# Side-chain changes in a nanobody against a bacterial ParE-like toxin domain

The target was a bacterial ParE-like toxin domain-containing protein: MKSSVTKTFRKRLSELPKSIQEQAVKAYALWKKDPYHPSLQFKRVSQRQPIYSARVTISYRVLGLLESNHIYWYWIGTHDEYDELLKRM

Starting nanobody, numbered sequentially along its chain: QVQLVESGGGLAQAGGSLRLSCAASGRTSNIEGMAWFRQPPGKEREFVAAGNTDDDSTYYADSVKGRFTISRDNAKNTVYLQMNSLKPEDTAVYYCAALEVDPADPFGPRRYWGQGTQVTVSS

Computed backbone of the complex, before any changes:
Amino acid sequence: MKSSVTKTFRKRLSELPKSIQEQAVKAYALWKKDPYHPSLQFKRVSQRQPIYSARVTISYRVLGLLESNHIYWYWIGTHDEYDELLKRM
Amino acid sequence: QVQLVESGGGLAQAGGSLRLSCAASGRTSNIEGMAWFRQPPGKEREFVAAGNTDDDSTYYADSVKGRFTISRDNAKNTVYLQMNSLKPEDTAVYYCAALEVDPADPFGPRRYWGQGTQVTVSS
Repeated sequence: MKSSVTKTFRKRLSELPKSIQEQAVKAYALWKKDPYHPSLQFKRVSQRQPIYSARVTISYRVLGLLESNHIYWYWIGTHDEYDELLKRM
Repeated sequence: QVQLVESGGGLAQAGGSLRLSCAASGRTSNIEGMAWFRQPPGKEREFVAAGNTDDDSTYYADSVKGRFTISRDNAKNTVYLQMNSLKPEDTAVYYCAALEVDPADPFGPRRYWGQGTQVTVSS
């Protein structure tokens, strides 16, 4: 499965603490090797669109849009932000 | 609110070249990136290449690396796909796609697709 990151994702990631940036790199490397590794919790989170979430750390989540075996990583935020977004769905 | 129009498809011989264009119009300020997909005859649509709107990041499917190049002209809101060393396996309808993301609604990304342009490569 191939992927790309969006401009907004890259900018947001660069604004996070360095430790989170490093863990995102590790999570991405793991995802490329084994996207269904249990620590990633890679799963579909929307019925309307093929939106997937994955875990970077206990405190950070990412969202991606899957299209034709390719995923756009377009959002990164805290677990609290993510949980609030899910409740509004 | 974004319209995509592909052009530049047609017939090519194996080993030849074609250049596809995709012009975006409408409200393009929230476009995160543009990409090319293709649908070969009797197969599912597959990813070809992607590029961001404001940096040099590019991404390619393994089957086209080294042969295809995505580029853009931001002044024209146009993305290009230069296809070199064409093979019969590259025969497909090529679709331009754009991703719009509203920061206030991350569960509502919008995708826009063009109508497609046919590329046929004969041996």

All structures and binding effects described here were computed, not measured.

## Pro109 to His

The complex with the Pro109 to His variant was predicted to be far weaker than with the parent sequence. In CDR3, proline had rested against target Gln49, Ile51 and Tyr74, with a backbone hydrogen bond to Gln49. The variant could not be docked reliably, perhaps because a polar ring suited this largely nonpolar patch poorly.

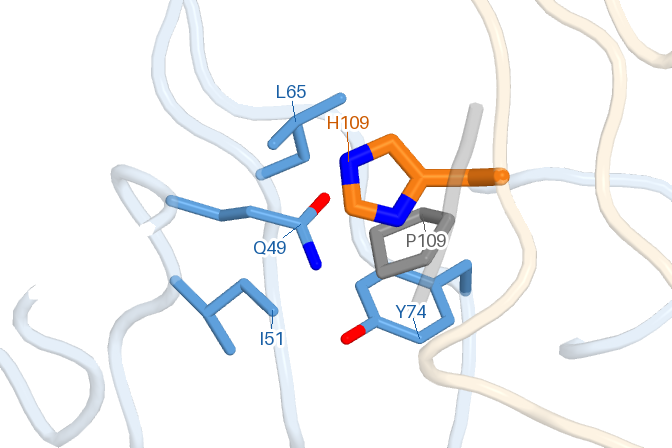
Pro109 to His beside target Gln49, Ile51, Leu65 and Tyr74, with the old side chain gray, the new one orange and target residues blue. Only one of the repeated predictions is pictured each time, with dashes for its possible hydrogen bonds; some don't hold up in repeat predictions, and the text doesn't count them.

## Tyr59 to Phe and Pro109 to Leu

With these changes, predicted binding stayed put. In CDR2, Phe59 still touched target Ser4 but, lacking the hydroxyl, lost the hydrogen bond to target Arg10. Leu109 kept the backbone bond and lay against target Ile51, Leu65 and Tyr74, suggesting that an aliphatic replacement could fit.

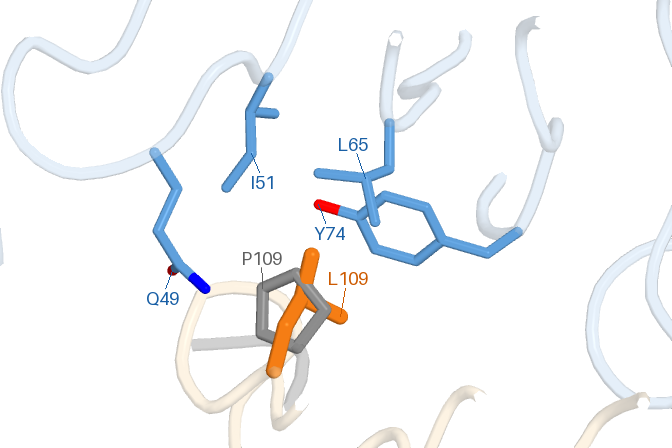
Pro109 to Leu with target Gln49, Ile51, Leu65 and Tyr74.

## Phe107 to Val

The modelled affinity conferred by Phe107 to Val roughly equalled the parent's. The CDR3 ring had occupied a hydrophobic patch of target Val45, Ile51, Leu63, Leu85, Leu86 and Met89. Valine reached only Leu85, Arg88 and Met89, but a new salt bridge from binder Asp105 to target Arg88 may have compensated.

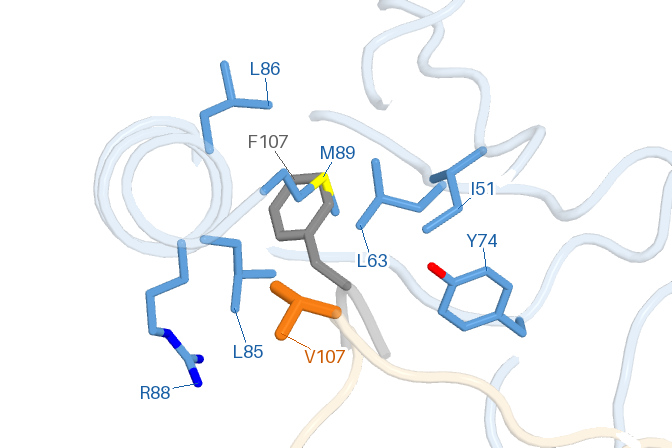
Phe107 to Val near target Ile51, Leu85, Arg88 and Met89.

## Gly108 to Leu

For the Gly108 to Leu variant, computed affinity stayed level. Glycine had only grazed target Gln49, and leucine merely brushed Arg48 and Gln49, so this CDR3 position apparently offered little to pack against.

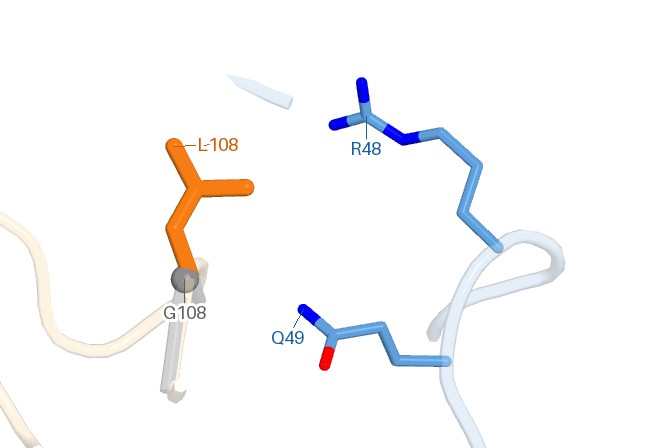
Gly108 to Leu beside target Arg48 and Gln49.

## Ala35 to Pro and Phe107 to Val

The prediction for this pair was no change in binding. In CDR1, Pro35 settled against target Tyr72, which alanine had hardly reached. Val107 again gave up much of the hydrophobic patch, touching target Leu85 and Arg88, while binder Asp105 paired with Arg88.

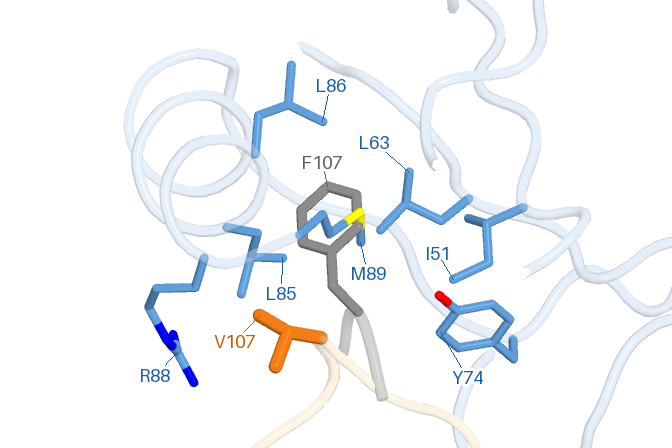
Phe107 to Val near target Leu85, Leu86, Arg88 and Met89.

## Asp54 to Ser and Pro109 to Leu

This variant was expected to bind about as well as the parent sequence. Ser54 in CDR2 lay against target Lys7, as aspartate had. Leu109 again kept the backbone bond and reached target Leu65, while binder Arg111 lost touch with that residue.

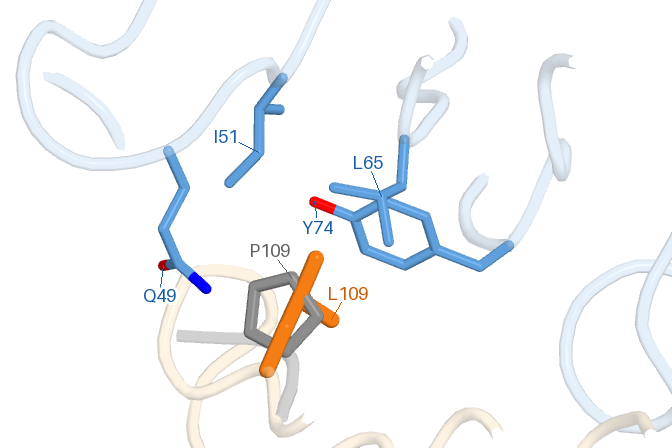
Pro109 to Leu among target Gln49, Ile51, Leu65 and Tyr74.

## Ser57 to Gly and Pro109 to Glu

The resulting complex was predicted to be less tight than the parent's, and no dependable binding arrangement emerged. Glycine removed the CDR2 hydroxyl that had bonded to target Arg10, while glutamate put a charge where proline had met target Ile51 and Tyr74. Either could have been responsible.

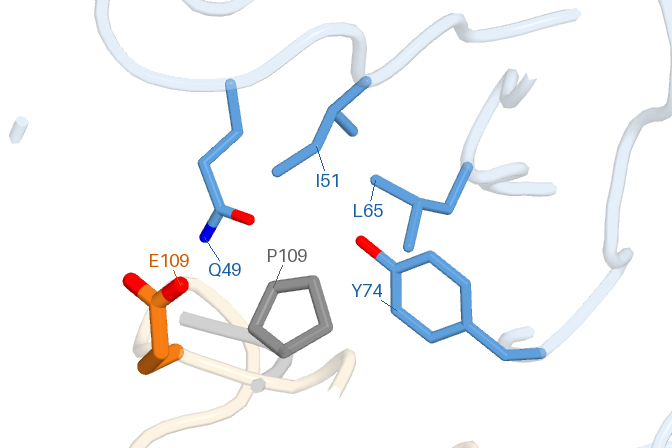
Pro109 to Glu, overlaid on the parent's pose, with target Gln49, Ile51, Leu65 and Tyr74.

## Glu32 to Ser

Modelled binding held steady with Glu32 to Ser. In CDR1, glutamate had lain along target Thr6 and Lys7, hydrogen bonding to Thr8 and the nearby backbone. Serine kept a bond to Thr8 and bonded backbone to backbone with Lys7, so the charge seemed dispensable.

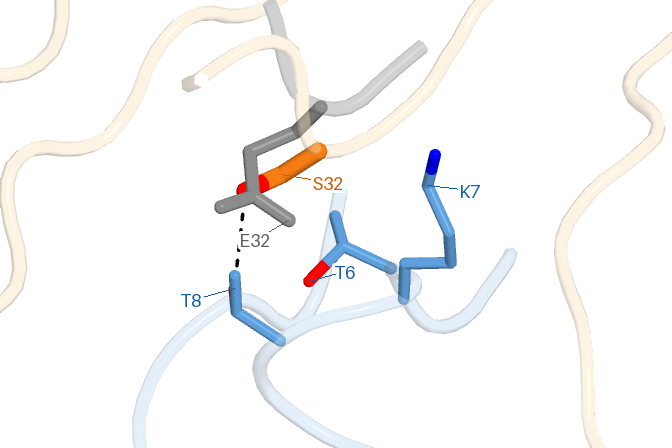
Glu32 to Ser beside target Thr6, Lys7 and Thr8.

## Phe107 to Leu

The predicted affinity with Phe107 to Leu exceeded the parent's. Leucine held target Leu85, Leu86 and Met89 but released Val45, Ile51 and Leu63. Elsewhere, binder Asp54 formed a salt bridge with target Lys7, and the Gly51 backbone bonded to target Tyr72. The smaller footprint did not itself explain the gain, though the nanobody may have seated better. This variant became the parent sequence.

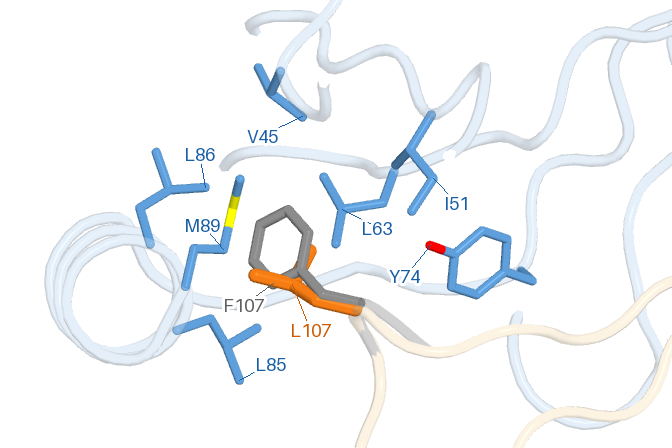
Phe107 to Leu with target Val45, Ile51, Leu63, Leu85, Leu86 and Met89.

## Gly108 to Ala

For Gly108 to Ala, computed affinity stayed level. Like glycine, alanine only skimmed target Gln49, again suggesting a peripheral position.

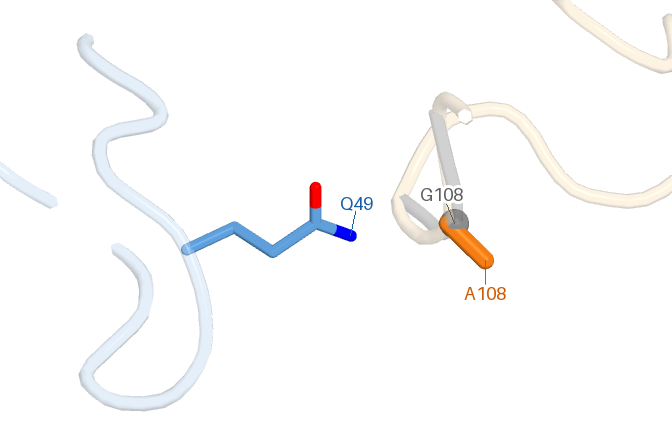
Gly108 to Ala beside target Gln49.

## Gly33 to Val and Val101 to Ile

The predicted effect of this pair was a gain in binding. Val33 in CDR1 leaned on target Tyr72, which glycine had scarcely touched, and Ile101 in CDR3 kept valine's contact with target Tyr74. The backbones of binder Ser29 and Ile31 also gained hydrogen bonds to target Lys7. Better coverage of the aromatic rings plausibly helped, though neither change could be credited alone. Both entered the parent sequence.

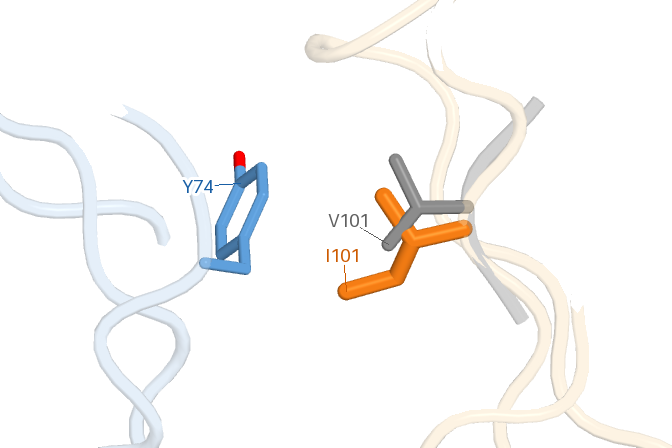
Val101 to Ile beside target Tyr74.

## Leu107 to Ile

The Leu107 to Ile variant was expected to bind about as avidly as its parent. Isoleucine kept target Leu85 and Met89, trading Ile51 and Leu86 for Arg88 and a backbone bond to Gln49. The salt bridge from binder Asp105 to target Arg88 reappeared, and these exchanges seemingly balanced out.

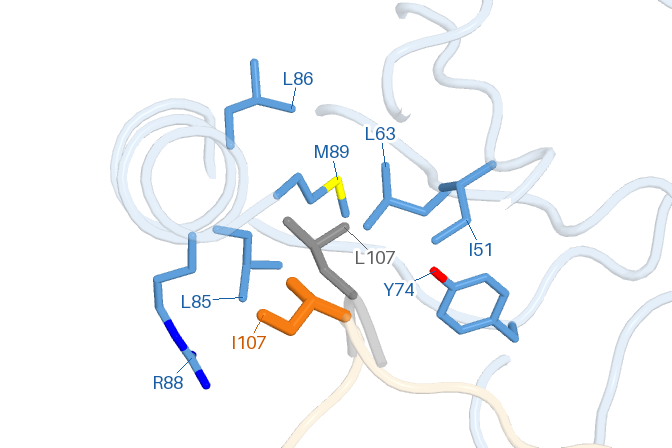
Leu107 to Ile near target Ile51, Leu85, Leu86, Arg88 and Met89.

## Ile101 to Val and Arg111 to Lys

This complex was modelled as less tight than the parent's. Val101 still met target Tyr74, and Lys111 in CDR3 kept the salt bridge to target Glu67 while adding contact with Leu65. These contacts did not explain the drop, although binder Ser29 and Asn52 lost hydrogen bonds to target Lys7 and Ser4, respectively.

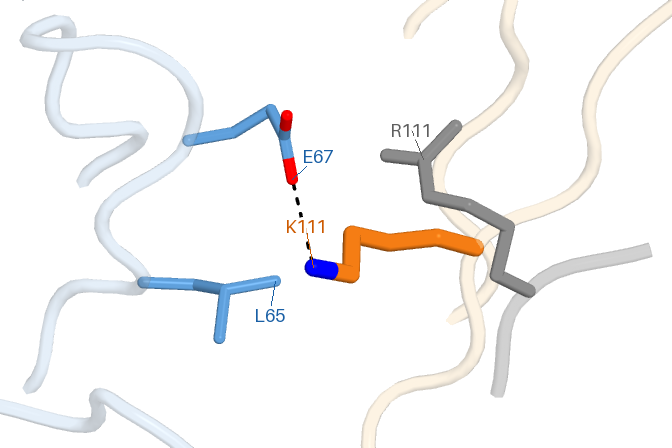
Arg111 to Lys with target Leu65 and Glu67.

## Asn52 to Gln

With Asn52 to Gln, predicted binding went up. The CDR2 amide kept its hydrogen bonds to target Ser4 and the Val5 backbone, and the longer side chain also reached Tyr72. Binder Pro103 came against target Thr8 too. Adding packing while preserving the polar bonds probably helped, and Gln52 joined the parent sequence.

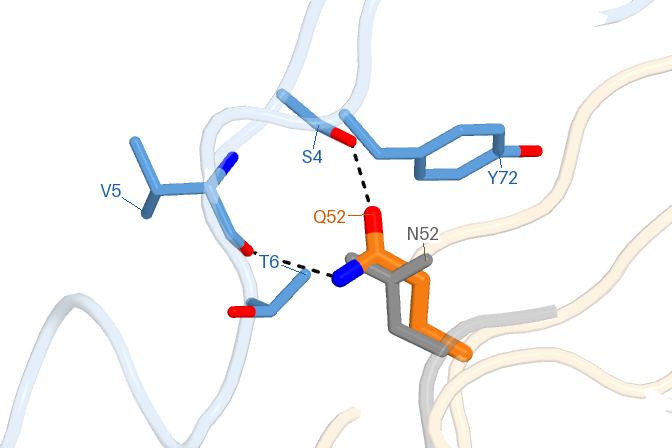
Asn52 to Gln with target Ser4, Val5, Thr6 and Tyr72.

## Asn30 to Asp and Glu32 to Asn

The computed affinity of this CDR1 variant trailed the parent's. Position 30 made no lasting target contact either way. Asn32 kept its bonds to target Thr8 and added one to Thr6, but lost glutamate's bond to the Lys7 backbone, while binder Pro103 left Thr8. Since serine had been tolerated at 32, shortening alone was an unconvincing explanation, and Asp30 could also have contributed.

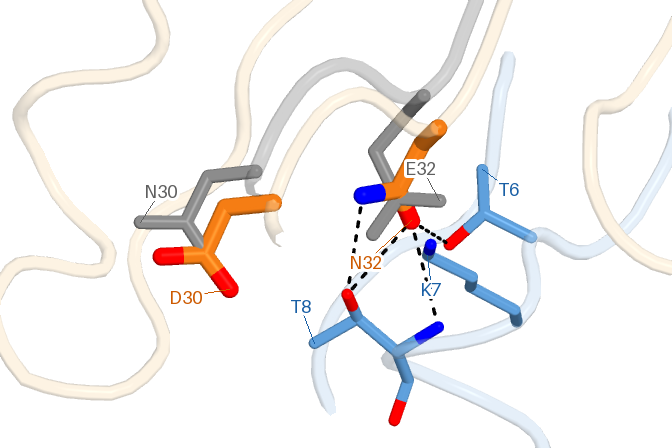
Glu32 to Asn and Asn30 to Asp, with target Thr6, Lys7 and Thr8.

## Asp54 to Asn and Arg111 to Ser

For this variant, predicted affinity fell sharply. Asp54 had rested on target Lys7 and formed a salt bridge with Arg10, whereas asparagine only grazed Lys7. Ser111 replaced arginine's packing and salt bridge at target Glu67 with a hydrogen bond. Losing both charge pairs was the likely cause, though their shares were unresolved. Ser54 had been tolerated earlier, in a parent where Asp54 made no salt bridge.

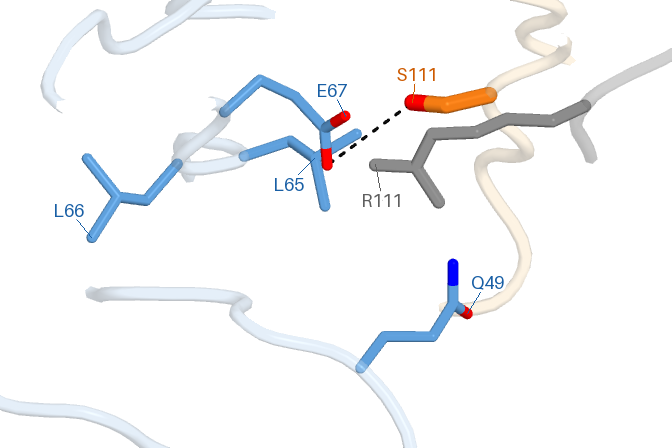
Arg111 to Ser near target Gln49, Leu65, Leu66 and Glu67.

## Tyr59 to Phe and Leu107 to Gly

The modelled result was essentially no change in binding. Phe59 stayed against target His70 but lost the hydrogen bond to Ser4. Gly107 only skirted target Ile51, Leu85 and Met89, which leucine had covered. New packing by binder Leu99 and Pro109 on target Tyr72 and Tyr74, respectively, may have compensated, but filling the patch seemed unnecessary.

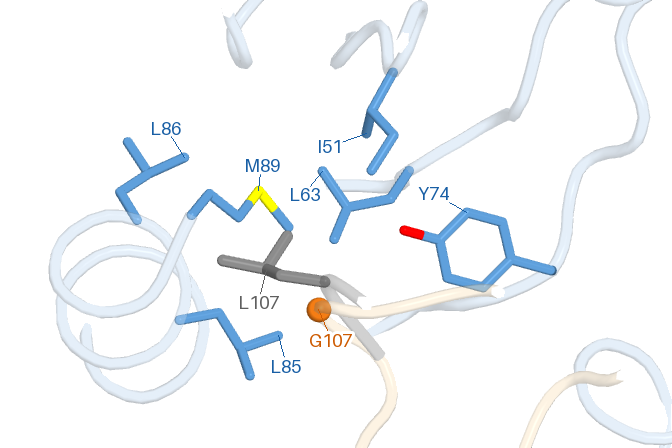
Leu107 to Gly near target Ile51, Leu85 and Met89.

## The resulting design and the target's preferences

The best design combined Gly33 to Val, Asn52 to Gln, Val101 to Ile and Phe107 to Leu. It had a confidently modelled interface and was predicted to bind far better than the starting nanobody.

Final sequence: QVQLVESGGGLAQAGGSLRLSCAASGRTSNIEVMAWFRQPPGKEREFVAAGQTDDDSTYYADSVKGRFTISRDNAKNTVYLQMNSLKPEDTAVYYCAALEIDPADPLGPRRYWGQGTQVTVSS

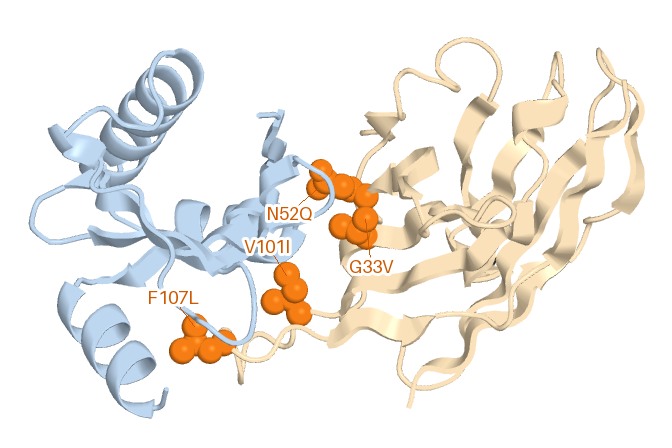
The final complex, with the target pale blue, the binder pale orange and side chains that differ from the start as orange spheres.

The predictions favored aliphatic side chains against target Tyr72 and Tyr74, supplied together by binder Val33 and Ile101. They also favored Gln52, long enough to touch Tyr72 while bonding to target Ser4 and Val5. Binder position 32 bonded to the target's Thr6 to Thr8 stretch as glutamate or serine. The best design retained complementary charges, with binder Asp54 and Asp55 facing target Arg10, and Arg111 facing target Glu67.

In CDR3, the unvaried Pro106 met target Tyr74, Trp75 and Leu85. Position 109 suited a nonpolar residue, proline or apparently leucine, near target Ile51. Leucine beat phenylalanine at 107, yet that position was forgiving, and extra bulk at 108 brought nothing.

The predictions argued against histidine at 109 and against neutralizing Asp54 and Arg111 together. Glu109 with Gly57, Val101 with Lys111, and Asp30 with Asn32 were also disfavored, but only as pairs.